# Fitting an antibody to Bacillus subtilis YqbR

This site on YqbR, an uncharacterized protein from Bacillus subtilis, mixes hydrophobic side chains with charges of both signs. A binder has to cover the greasy surface without stranding charged groups away from water. The binder here is an antibody Fv. None of these designs has been made or tested; structures and outcomes alike are computed.

Target sequence: MRLSEAIKHLAVRAVDSESPVDILPAEVVSVSPVEIRLNENDKLIIPADLIIVPKRLRAGEEALNTGERVMIVSLKGGQSFFILDKI

Starting design: VH: QVQLVQSGAEVKKPGSSVKVSCKASGYNFIANAIHWVRQAPGQGLEWMGEIGVFIGETDYNQRFKGRVTITADESTSTAYMELSSLRSEDTAVYYCARPGASAGSPFEIWGQGTLVTVSS VL: DIVMTQTPLSLSVTPGQPASISCRSSQSLLNSNGRTFLHWYLQKPGQSPQLLIYEVSNRASGVPDRFSGSGSGTDFTLKISRVEAEDVGVYYCMQTFEDTDTFGQGTKLEIK

Computed backbone of the complex, before any changes:
Amino acid sequence: MRLSEAIKHLAVRAVDSESPVDILPAEVVSVSPVEIRLNENDKLIIPADLIIVPKRLRAGEEALNTGERVMIVSLKGGQSFFILDKI
Amino acid sequence: QVQLVQSGAEVKKPGSSVKVSCKASGYNFIANAIHWVRQAPGQGLEWMGEIGVFIGETDYNQRFKGRVTITADESTSTAYMELSSLRSEDTAVYYCARPGASAGSPFEIWGQGTLVTVSS
Amino acid sequence: DIVMTQTPLSLSVTPGQPASISCRSSQSLLNSNGRTFLHWYLQKPGQSPQLLIYEVSNRASGVPDRFSGSGSGTDFTLKISRVEAEDVGVYYCMQTFEDTDTFGQGTKLEIK
């Protein structure tokens, strides 16, 4: 899925749910399981079951790798996190 | 307990459609894709397509040429696969499956399968 | 589509003896970051498929260590060091490298 289409879908969901959406940088700290860290000095690790990975980033040539930086969407006050793309 | 429970067996006539449901429980439904895989009698496994539940992103095996539609209903934690213009060759067991989001996307949890028989 | 070819298609093994199943892909399953998207499944009689090995050599949760996977690029092998009666079924390799996922044709393992 293209980044622009992902943003469109997220905007529709944000309006429909009336919930705040934050866009944040993060670092991939594991891929088996997928885990991310939100800030360079923050020790908070977001576990895999709260992370939504689009198909392009799950497997194949563009699959996520440990150490990569990503842009994420934080949903419903940090209840779920969608990975938009690598940065 | 993570579980996918599918709708029951169906008998259909050629030219009709079938819609199989797959109800998920025991995990965050929107955090994982749902895949559909079929198996004709005595044959191997064939991937049909998937849906990324959160944004509704679908991807289909081109062999089905627009005959397959995969949807999801977040409010009921249920995914659906609809196959149209049925032929006798579509007689198969249809499985839904969930990848392990943490395990590099192979299908880790499977439904029990739904037999669809297409006969005239 | 990536074609997955398994050999043999059928295998009859005495309990306690080793078994080996080969899988070849029509193109490399290795990405530029060193990950390889080849997986193995077992379908026991009357059951849904179950994951055995993911990304070539990683055992899924609950899979005994008598199962091992190896290979690279386009050539992969599943080995069972000592076959047990519960290992009967059809084994499939599967790739997730490209958007269309594809399975090998299956290898039926029986006890003789």

Numbering is sequential along each chain. Binder residues are marked heavy or light, and unmarked residues belong to the target. Each trial is compared with the incumbent, the best design so far.

## Trial 1: heavy A to W at position 33, D to Y at 59, S to R at 102

What does added bulk across the heavy CDRs do?

Prediction: Binding is expected to hold steady, and the start remains the incumbent. Heavy W33 reaches P54, K55 and R58, and heavy R102 meets S32. Heavy Y59 gives up a salt bridge to K55, so gains and losses may cancel.

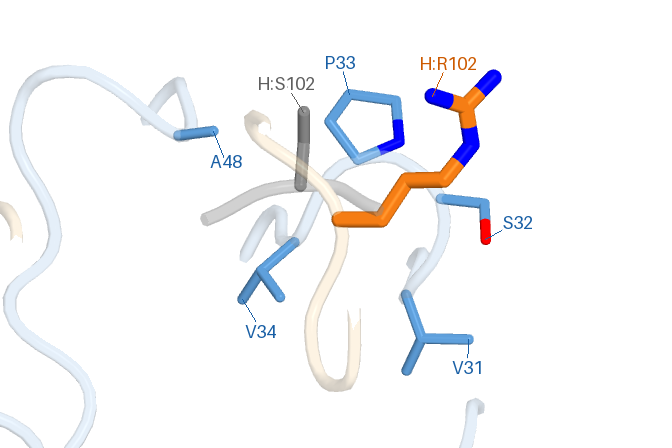
Heavy S to R at position 102 near target V31, S32 and P33, with the old side chain gray, the new orange and the target blue. These views use one predicted model apiece and draw its polar contacts as dashes; a bond that most other predictions lack is treated as absent in the text.

## Trial 2: heavy I to Y at position 55, S to I at 102

How do larger residues fare in CDR-H2 and CDR-H3?

Prediction: They are expected to make little difference. Heavy Y55 keeps the isoleucine's contacts with M1, H9 and F82, exchanging L10 for A6. Heavy I102 only grazes V31.

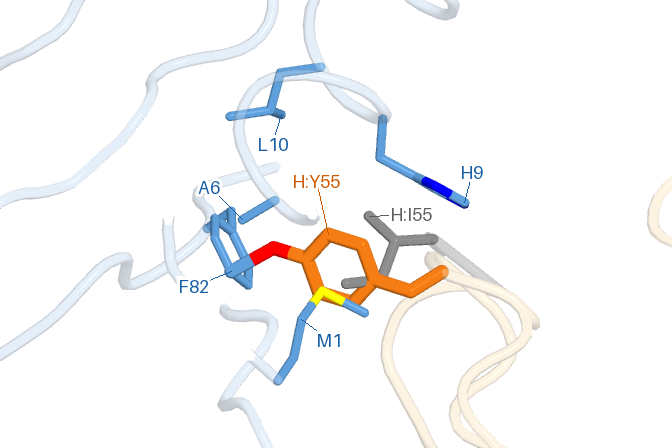
Heavy I to Y at position 55, beside target M1, H9 and F82.

## Trial 3: heavy S to L at position 102

What does leucine alone do in CDR-H3?

Prediction: It is expected neither to help nor to hurt. It rests against S32, which the serine only brushes, while heavy I55 loses its backbone hydrogen bond to H9.

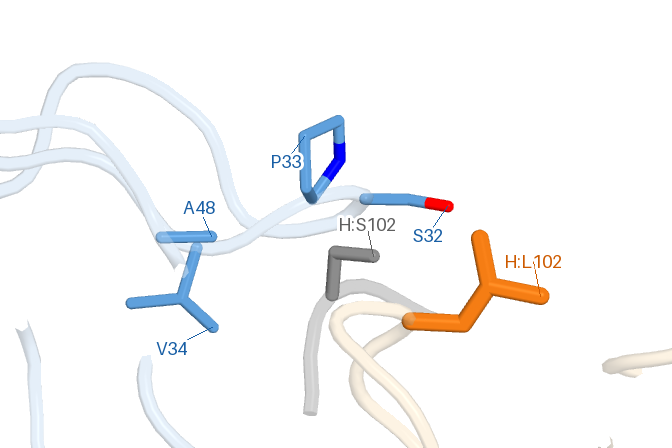
Heavy S to L at position 102, near target S32, P33 and V34.

## Trial 4: light S to R at position 32, Y to H at 54, T to K at 96

How does a more basic light chain fare?

Prediction: No real change is expected. Light R32 in CDR-L1 forms salt bridges with E61 and E62, but light H54 in the framework loses the hydrogen bond to S32, perhaps offsetting them. Light K96 hardly engages the target.

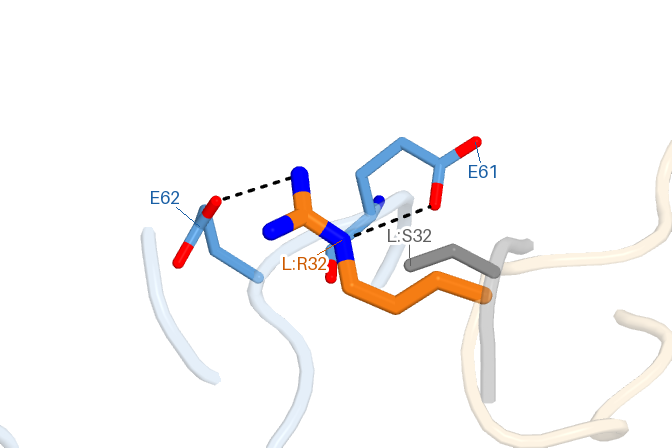
Light S to R at position 32, with target E61 and E62.

## Trial 5: heavy I to Q at position 30, heavy E to R at 57, light T to Y at 96

What follows from changing CDR-H1, CDR-H2 and CDR-L3 together?

Prediction: Expected binding stays level. Heavy Q30 loosens the contact with I52, and heavy R57 lets go of M1. Light Y96 settles against A59 and heavy D73 pairs with K8, which may compensate.

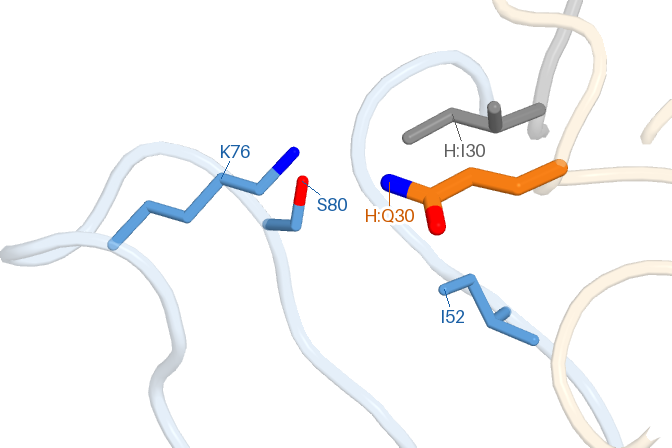
Heavy I to Q at position 30, near target I52, K76 and S80.

## Trial 6: light N to Y at position 33, R to M at 35

Does a less polar CDR-L1 suit the site?

Prediction: The pair is expected to hurt, though with some doubt. Light Y33 adds a hydrogen bond to E68, but light M35 loses the arginine's contact with V31 and its hydrogen bond to the L64 backbone. Those losses may outweigh the gain.

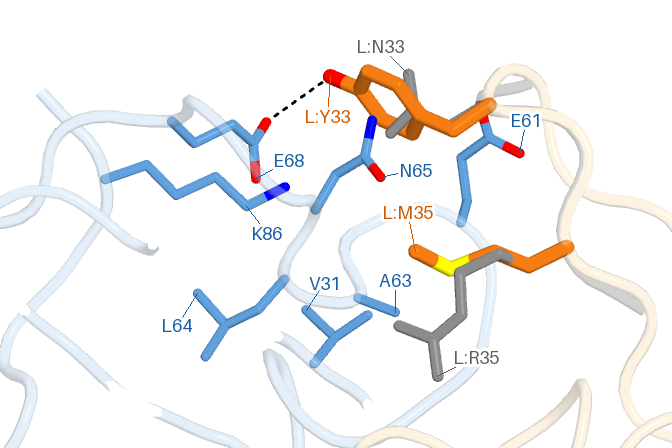
Light N to Y at position 33 and R to M at 35, near target V31, L64, N65 and E68.

## Trial 7: heavy F to G at position 54

What happens without this CDR-H2 ring?

Prediction: Binding is expected to stay about the same. Packing against L10, R13, I52, L75 and F82 disappears, while the backbone hydrogen bond to R13 survives. Heavy N28 and heavy E57 gain hydrogen bonds, but the contacts do not fully explain the tolerance.

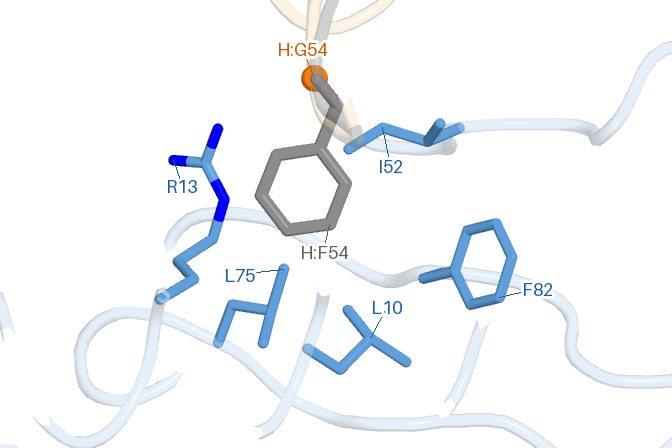
Heavy F to G at position 54, among target L10, R13, I52, L75 and F82.

## Trial 8: light R to F at position 35, F to G at 37

Can the aromatic ring move along CDR-L1?

Prediction: This is expected to hurt badly. Light F35 touches V31 and S32 but cannot hydrogen-bond to L64, and light G37 abandons A59, G60 and A63. Neighboring contacts with E61 also weaken. Such small target residues plausibly need a broad side chain over them, although neither replacement is tested alone.

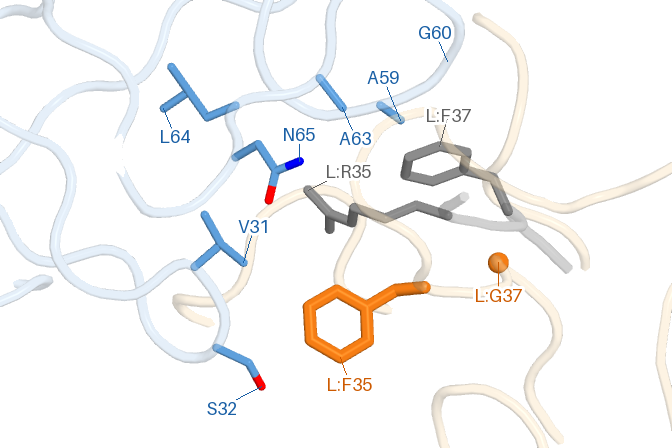
Light R to F at position 35 and F to G at 37, with target V31, A59, G60 and A63.

## Trial 9: heavy A to N at position 31, heavy H to D at 35, light N to D at 31

What do these polar replacements in CDR-H1 and CDR-L1 do?

Prediction: Their expected effect is neutral. Heavy N31 gains hydrogen bonds to S80 and the D49 backbone. Against that, heavy D35 finds no partner, light D31 loses the bond to G60, and the salt bridges to K55 break.

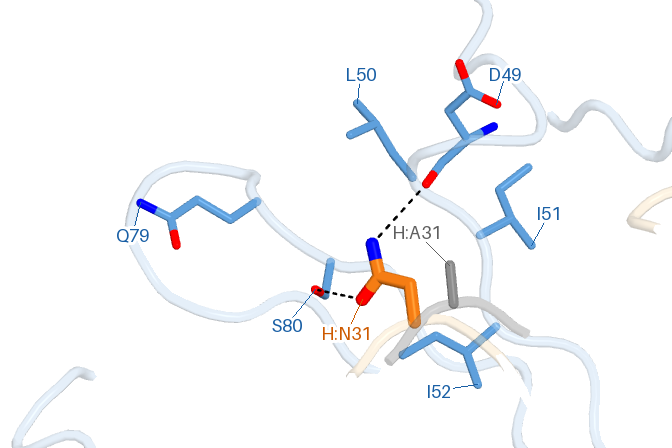
Heavy A to N at position 31, near target D49, I52 and S80.

## Trial 10: heavy F to G at position 54, S to V at 102

What if glycine in CDR-H2 comes with valine in CDR-H3?

Prediction: Little change is expected. The ring's packing again vanishes while the backbone bond to R13 persists. Heavy V102 leans on S32, apparently adding little to the glycine variant.

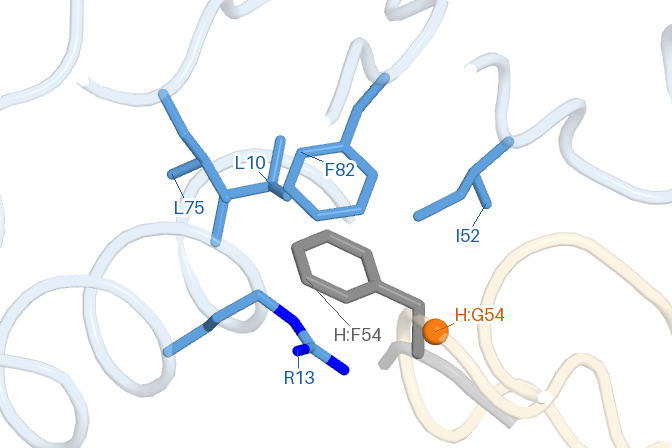
Heavy F to G at position 54, facing target R13, I52 and L75.

## Trial 11: heavy S to T at position 102

Does an extra methyl group matter in CDR-H3?

Prediction: Modelled binding is essentially unmoved. Threonine lies closer against S32 than serine does. Leucine does likewise with the same outcome, suggesting that this contact is worth little.

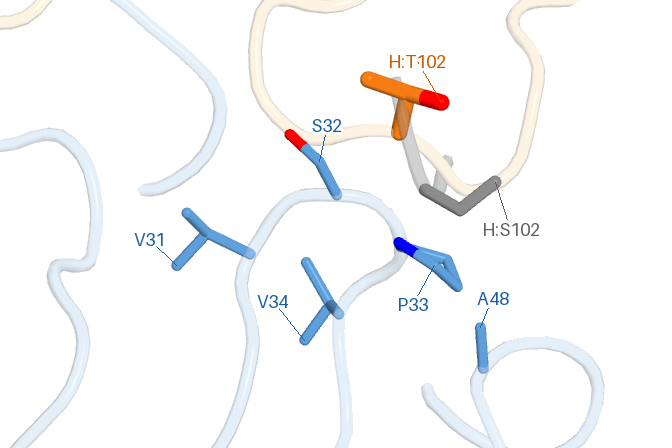
Heavy S to T at position 102, beside target V31, S32 and P33.

## Trial 12: heavy A to Y at position 101, light R to W at 35

How do large aromatics fare in CDR-H3 and CDR-L1?

Prediction: A draw is expected, leaving the start as incumbent. Heavy Y101 extends to A48 and D49. Light W35 keeps the V31 contact and hydrogen-bonds to N65 in place of L64. Like arginine, tryptophan can both pack and donate a hydrogen bond, which may explain the tolerance.

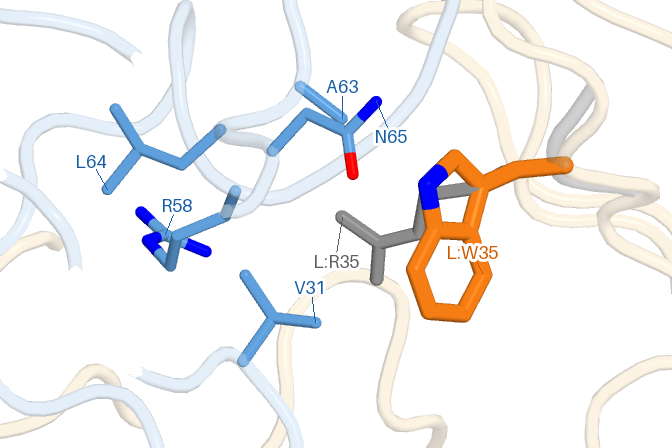
Light R to W at position 35, near target V31, L64 and N65.

## Trial 13: heavy F to Y at position 54

What does a hydroxyl on the CDR-H2 ring do?

Prediction: It is expected to help, and this variant becomes the incumbent. Heavy Y54 retains L10, R13, I52 and L75 but loses F82, while heavy E74 in the framework gains a salt bridge to K76. A more polar ring may suit a hydrophobic patch bordered by charge, but the hydroxyl shows no partner, so the contacts leave the gain unexplained.

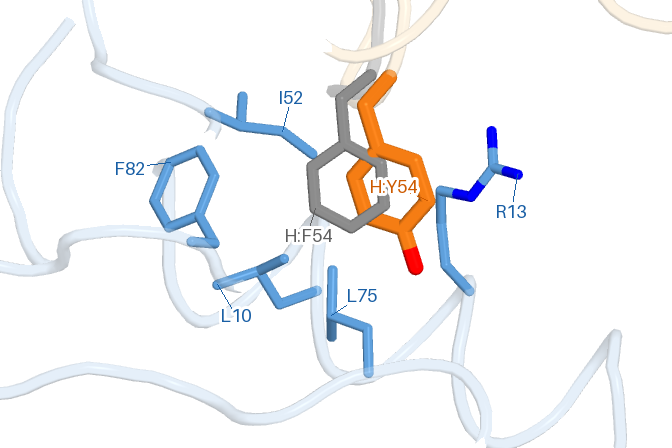
Heavy F to Y at position 54, among target L10, R13, I52, L75 and F82.

## Trial 14: heavy A to G at position 103, light T to V at 96

Do small changes in CDR-H3 and CDR-L3 register?

Prediction: Together they are expected to help slightly, and both join the incumbent. Heavy G103 trades the alanine's V31 contacts for a backbone hydrogen bond to S32. Light V96 fits against A59, which threonine only skims, and light F97 reaches E61. A nonpolar neighbor plausibly suits A59, but the credit cannot be divided.

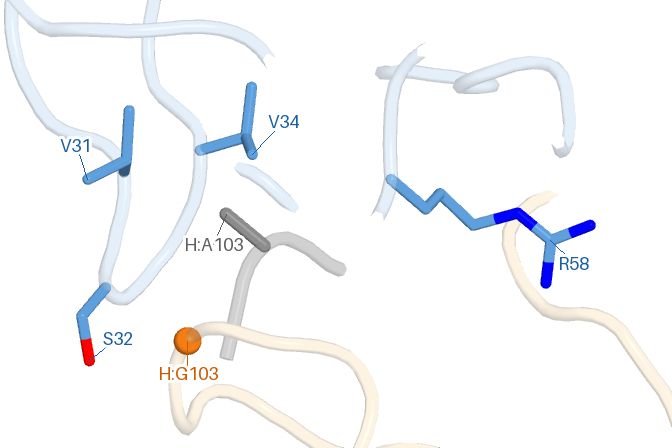
Heavy A to G at position 103, near target V31 and S32.

## Trial 15: heavy A to V at position 31, heavy N to Y at 32, light D to Y at 101

What comes of enlarging CDR-H1 residues while replacing a CDR-L3 acid?

Prediction: The set is expected to hurt, so the incumbent stays. Heavy V31 gains packing against D49 and L50, but neither tyrosine makes firm contact, and heavy N28 loses its bond to D49. Light Y101 removes a negative charge near K55 and R58, a possible cost even though the aspartate has no stable contact.

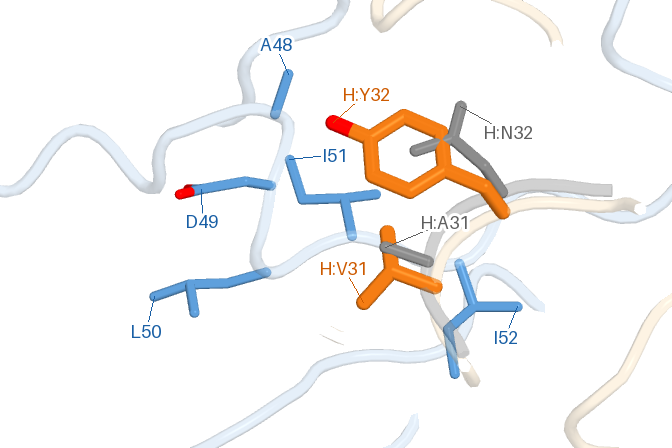
Heavy A to V at position 31 and N to Y at 32, beside target A48, D49 and L50.

## Trial 16: heavy E to Y at position 50, Y to D at 54, S to D at 105

Can the acids of CDR-H2 and CDR-H3 be rearranged?

Prediction: This arrangement is expected to hurt. Heavy Y50 forfeits salt bridges to K55 and R58, heavy D59 also releases K55, and heavy D54 keeps only I52 of the ring's packing partners. New salt bridges, heavy D105 to R58 and light D101 to K55, apparently fall short of compensating.

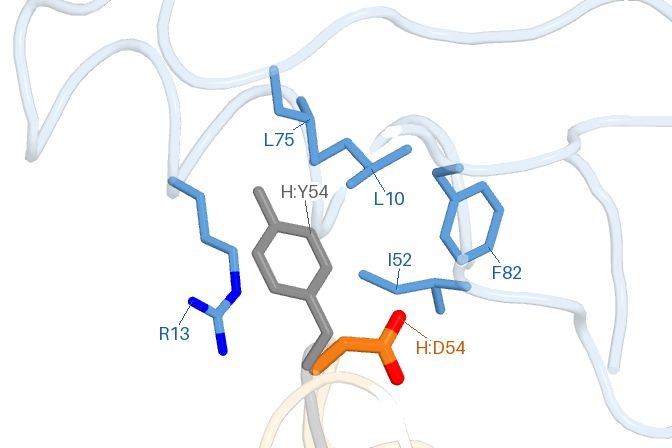
Heavy Y to D at position 54, with target L10, R13, I52 and L75.

## Trial 17: heavy Y to R at position 54, heavy S to Y at 105, light F to T at 37

What if CDR-H3 gains a ring while CDR-H2 and CDR-L1 each lose one?

Prediction: The combination is expected to hurt greatly. Heavy R54 puts positive charge beside R13, and light T37 largely uncovers A59, G60 and A63. Heavy Y105 reaches V53 and R58, but the binder shifts on the target. Repulsion and lost packing may both contribute.

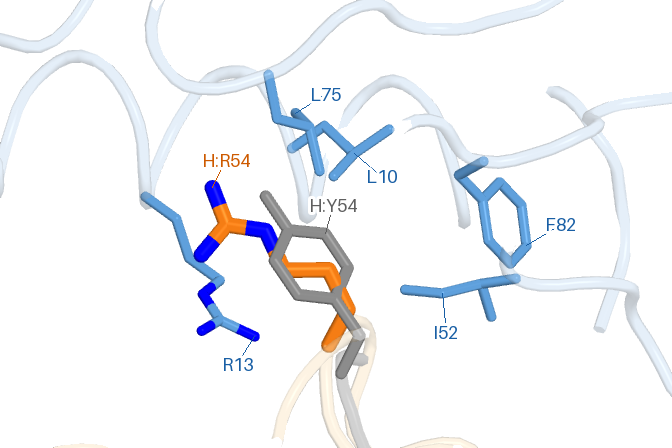
Heavy Y to R at position 54, near target R13, I52 and L75.

## Trial 18: heavy A to V at position 31, N to Y at 32, I to E at 55

How does the earlier CDR-H1 pair fare alongside glutamate in CDR-H2?

Prediction: This set is expected to help and enters the incumbent. Heavy V31 packs against D49, L50 and I52, which alanine only brushes, while heavy Y32 stays peripheral. Heavy E55 preserves the isoleucine's contacts with M1, H9 and F82, and heavy Y54 regains F82. The contrast with trial 15 suggests that adding heavy E55, keeping light D101, or both, matters. No new salt bridge explains it.

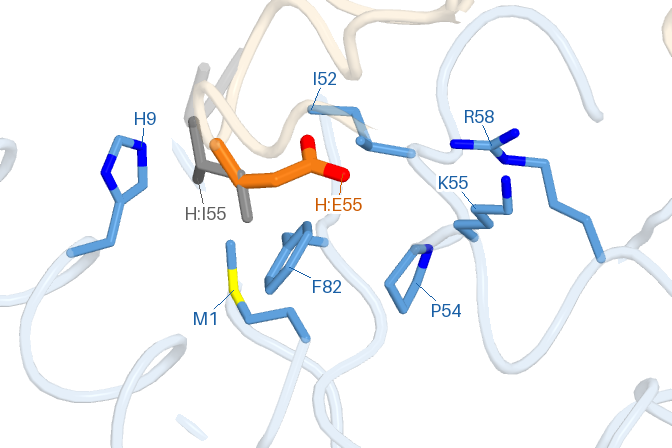
Heavy I to E at position 55, beside target M1, H9 and F82.

## The resulting design

Which design ranks highest overall?

The trial 18 variant does, and it is predicted to bind far better than the start. It carries heavy V31, heavy Y32, heavy Y54, heavy E55, heavy G103 and light V96.

Final design: VH: QVQLVQSGAEVKKPGSSVKVSCKASGYNFIVYAIHWVRQAPGQGLEWMGEIGVYEGETDYNQRFKGRVTITADESTSTAYMELSSLRSEDTAVYYCARPGASGGSPFEIWGQGTLVTVSS VL: DIVMTQTPLSLSVTPGQPASISCRSSQSLLNSNGRTFLHWYLQKPGQSPQLLIYEVSNRASGVPDRFSGSGSGTDFTLKISRVEAEDVGVYYCMQVFEDTDTFGQGTKLEIK

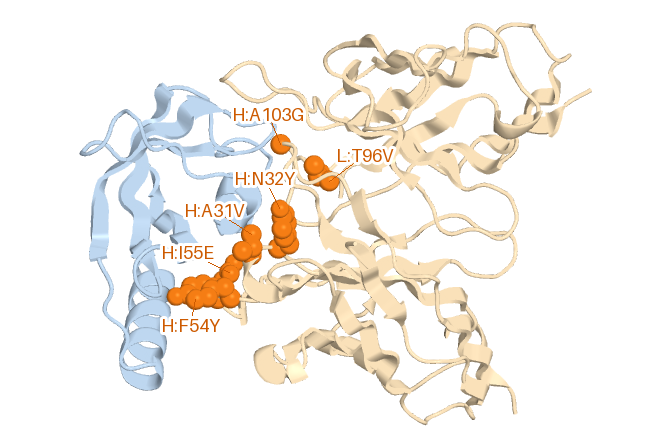
The whole final complex, with the target pale blue, the binder pale orange and side chains that differ from the start as orange spheres.

## What does this target want from a binder?

On the heavy chain, the predictions favor tyrosine at position 54, against L10, R13, I52, L75 and F82. It is the only replacement expected to help that is tested alone. Glycine there matches phenylalanine, while aspartate and arginine appear only in losing combinations. Around that ring, the favored design is acidic: heavy E50 and heavy D59 pair with K55, heavy E50 also with R58, and heavy E74 with R13. Heavy V31, heavy Y32 and heavy E55 are favored as a group.

On the light chain, the predictions favor keeping phenylalanine at position 37 over A59, G60 and A63, since both of the largest setbacks include its removal. Light position 35 appears to suit a side chain that packs against V31 and donates a hydrogen bond. Light V96 with heavy G103 offers a slight predicted gain.

The predictions argue against combinations that strip acids from around K55 and R58, place positive charge beside R13, or uncover the patch around G60. They give little reason to enlarge heavy S102, where added contact brings no expected benefit.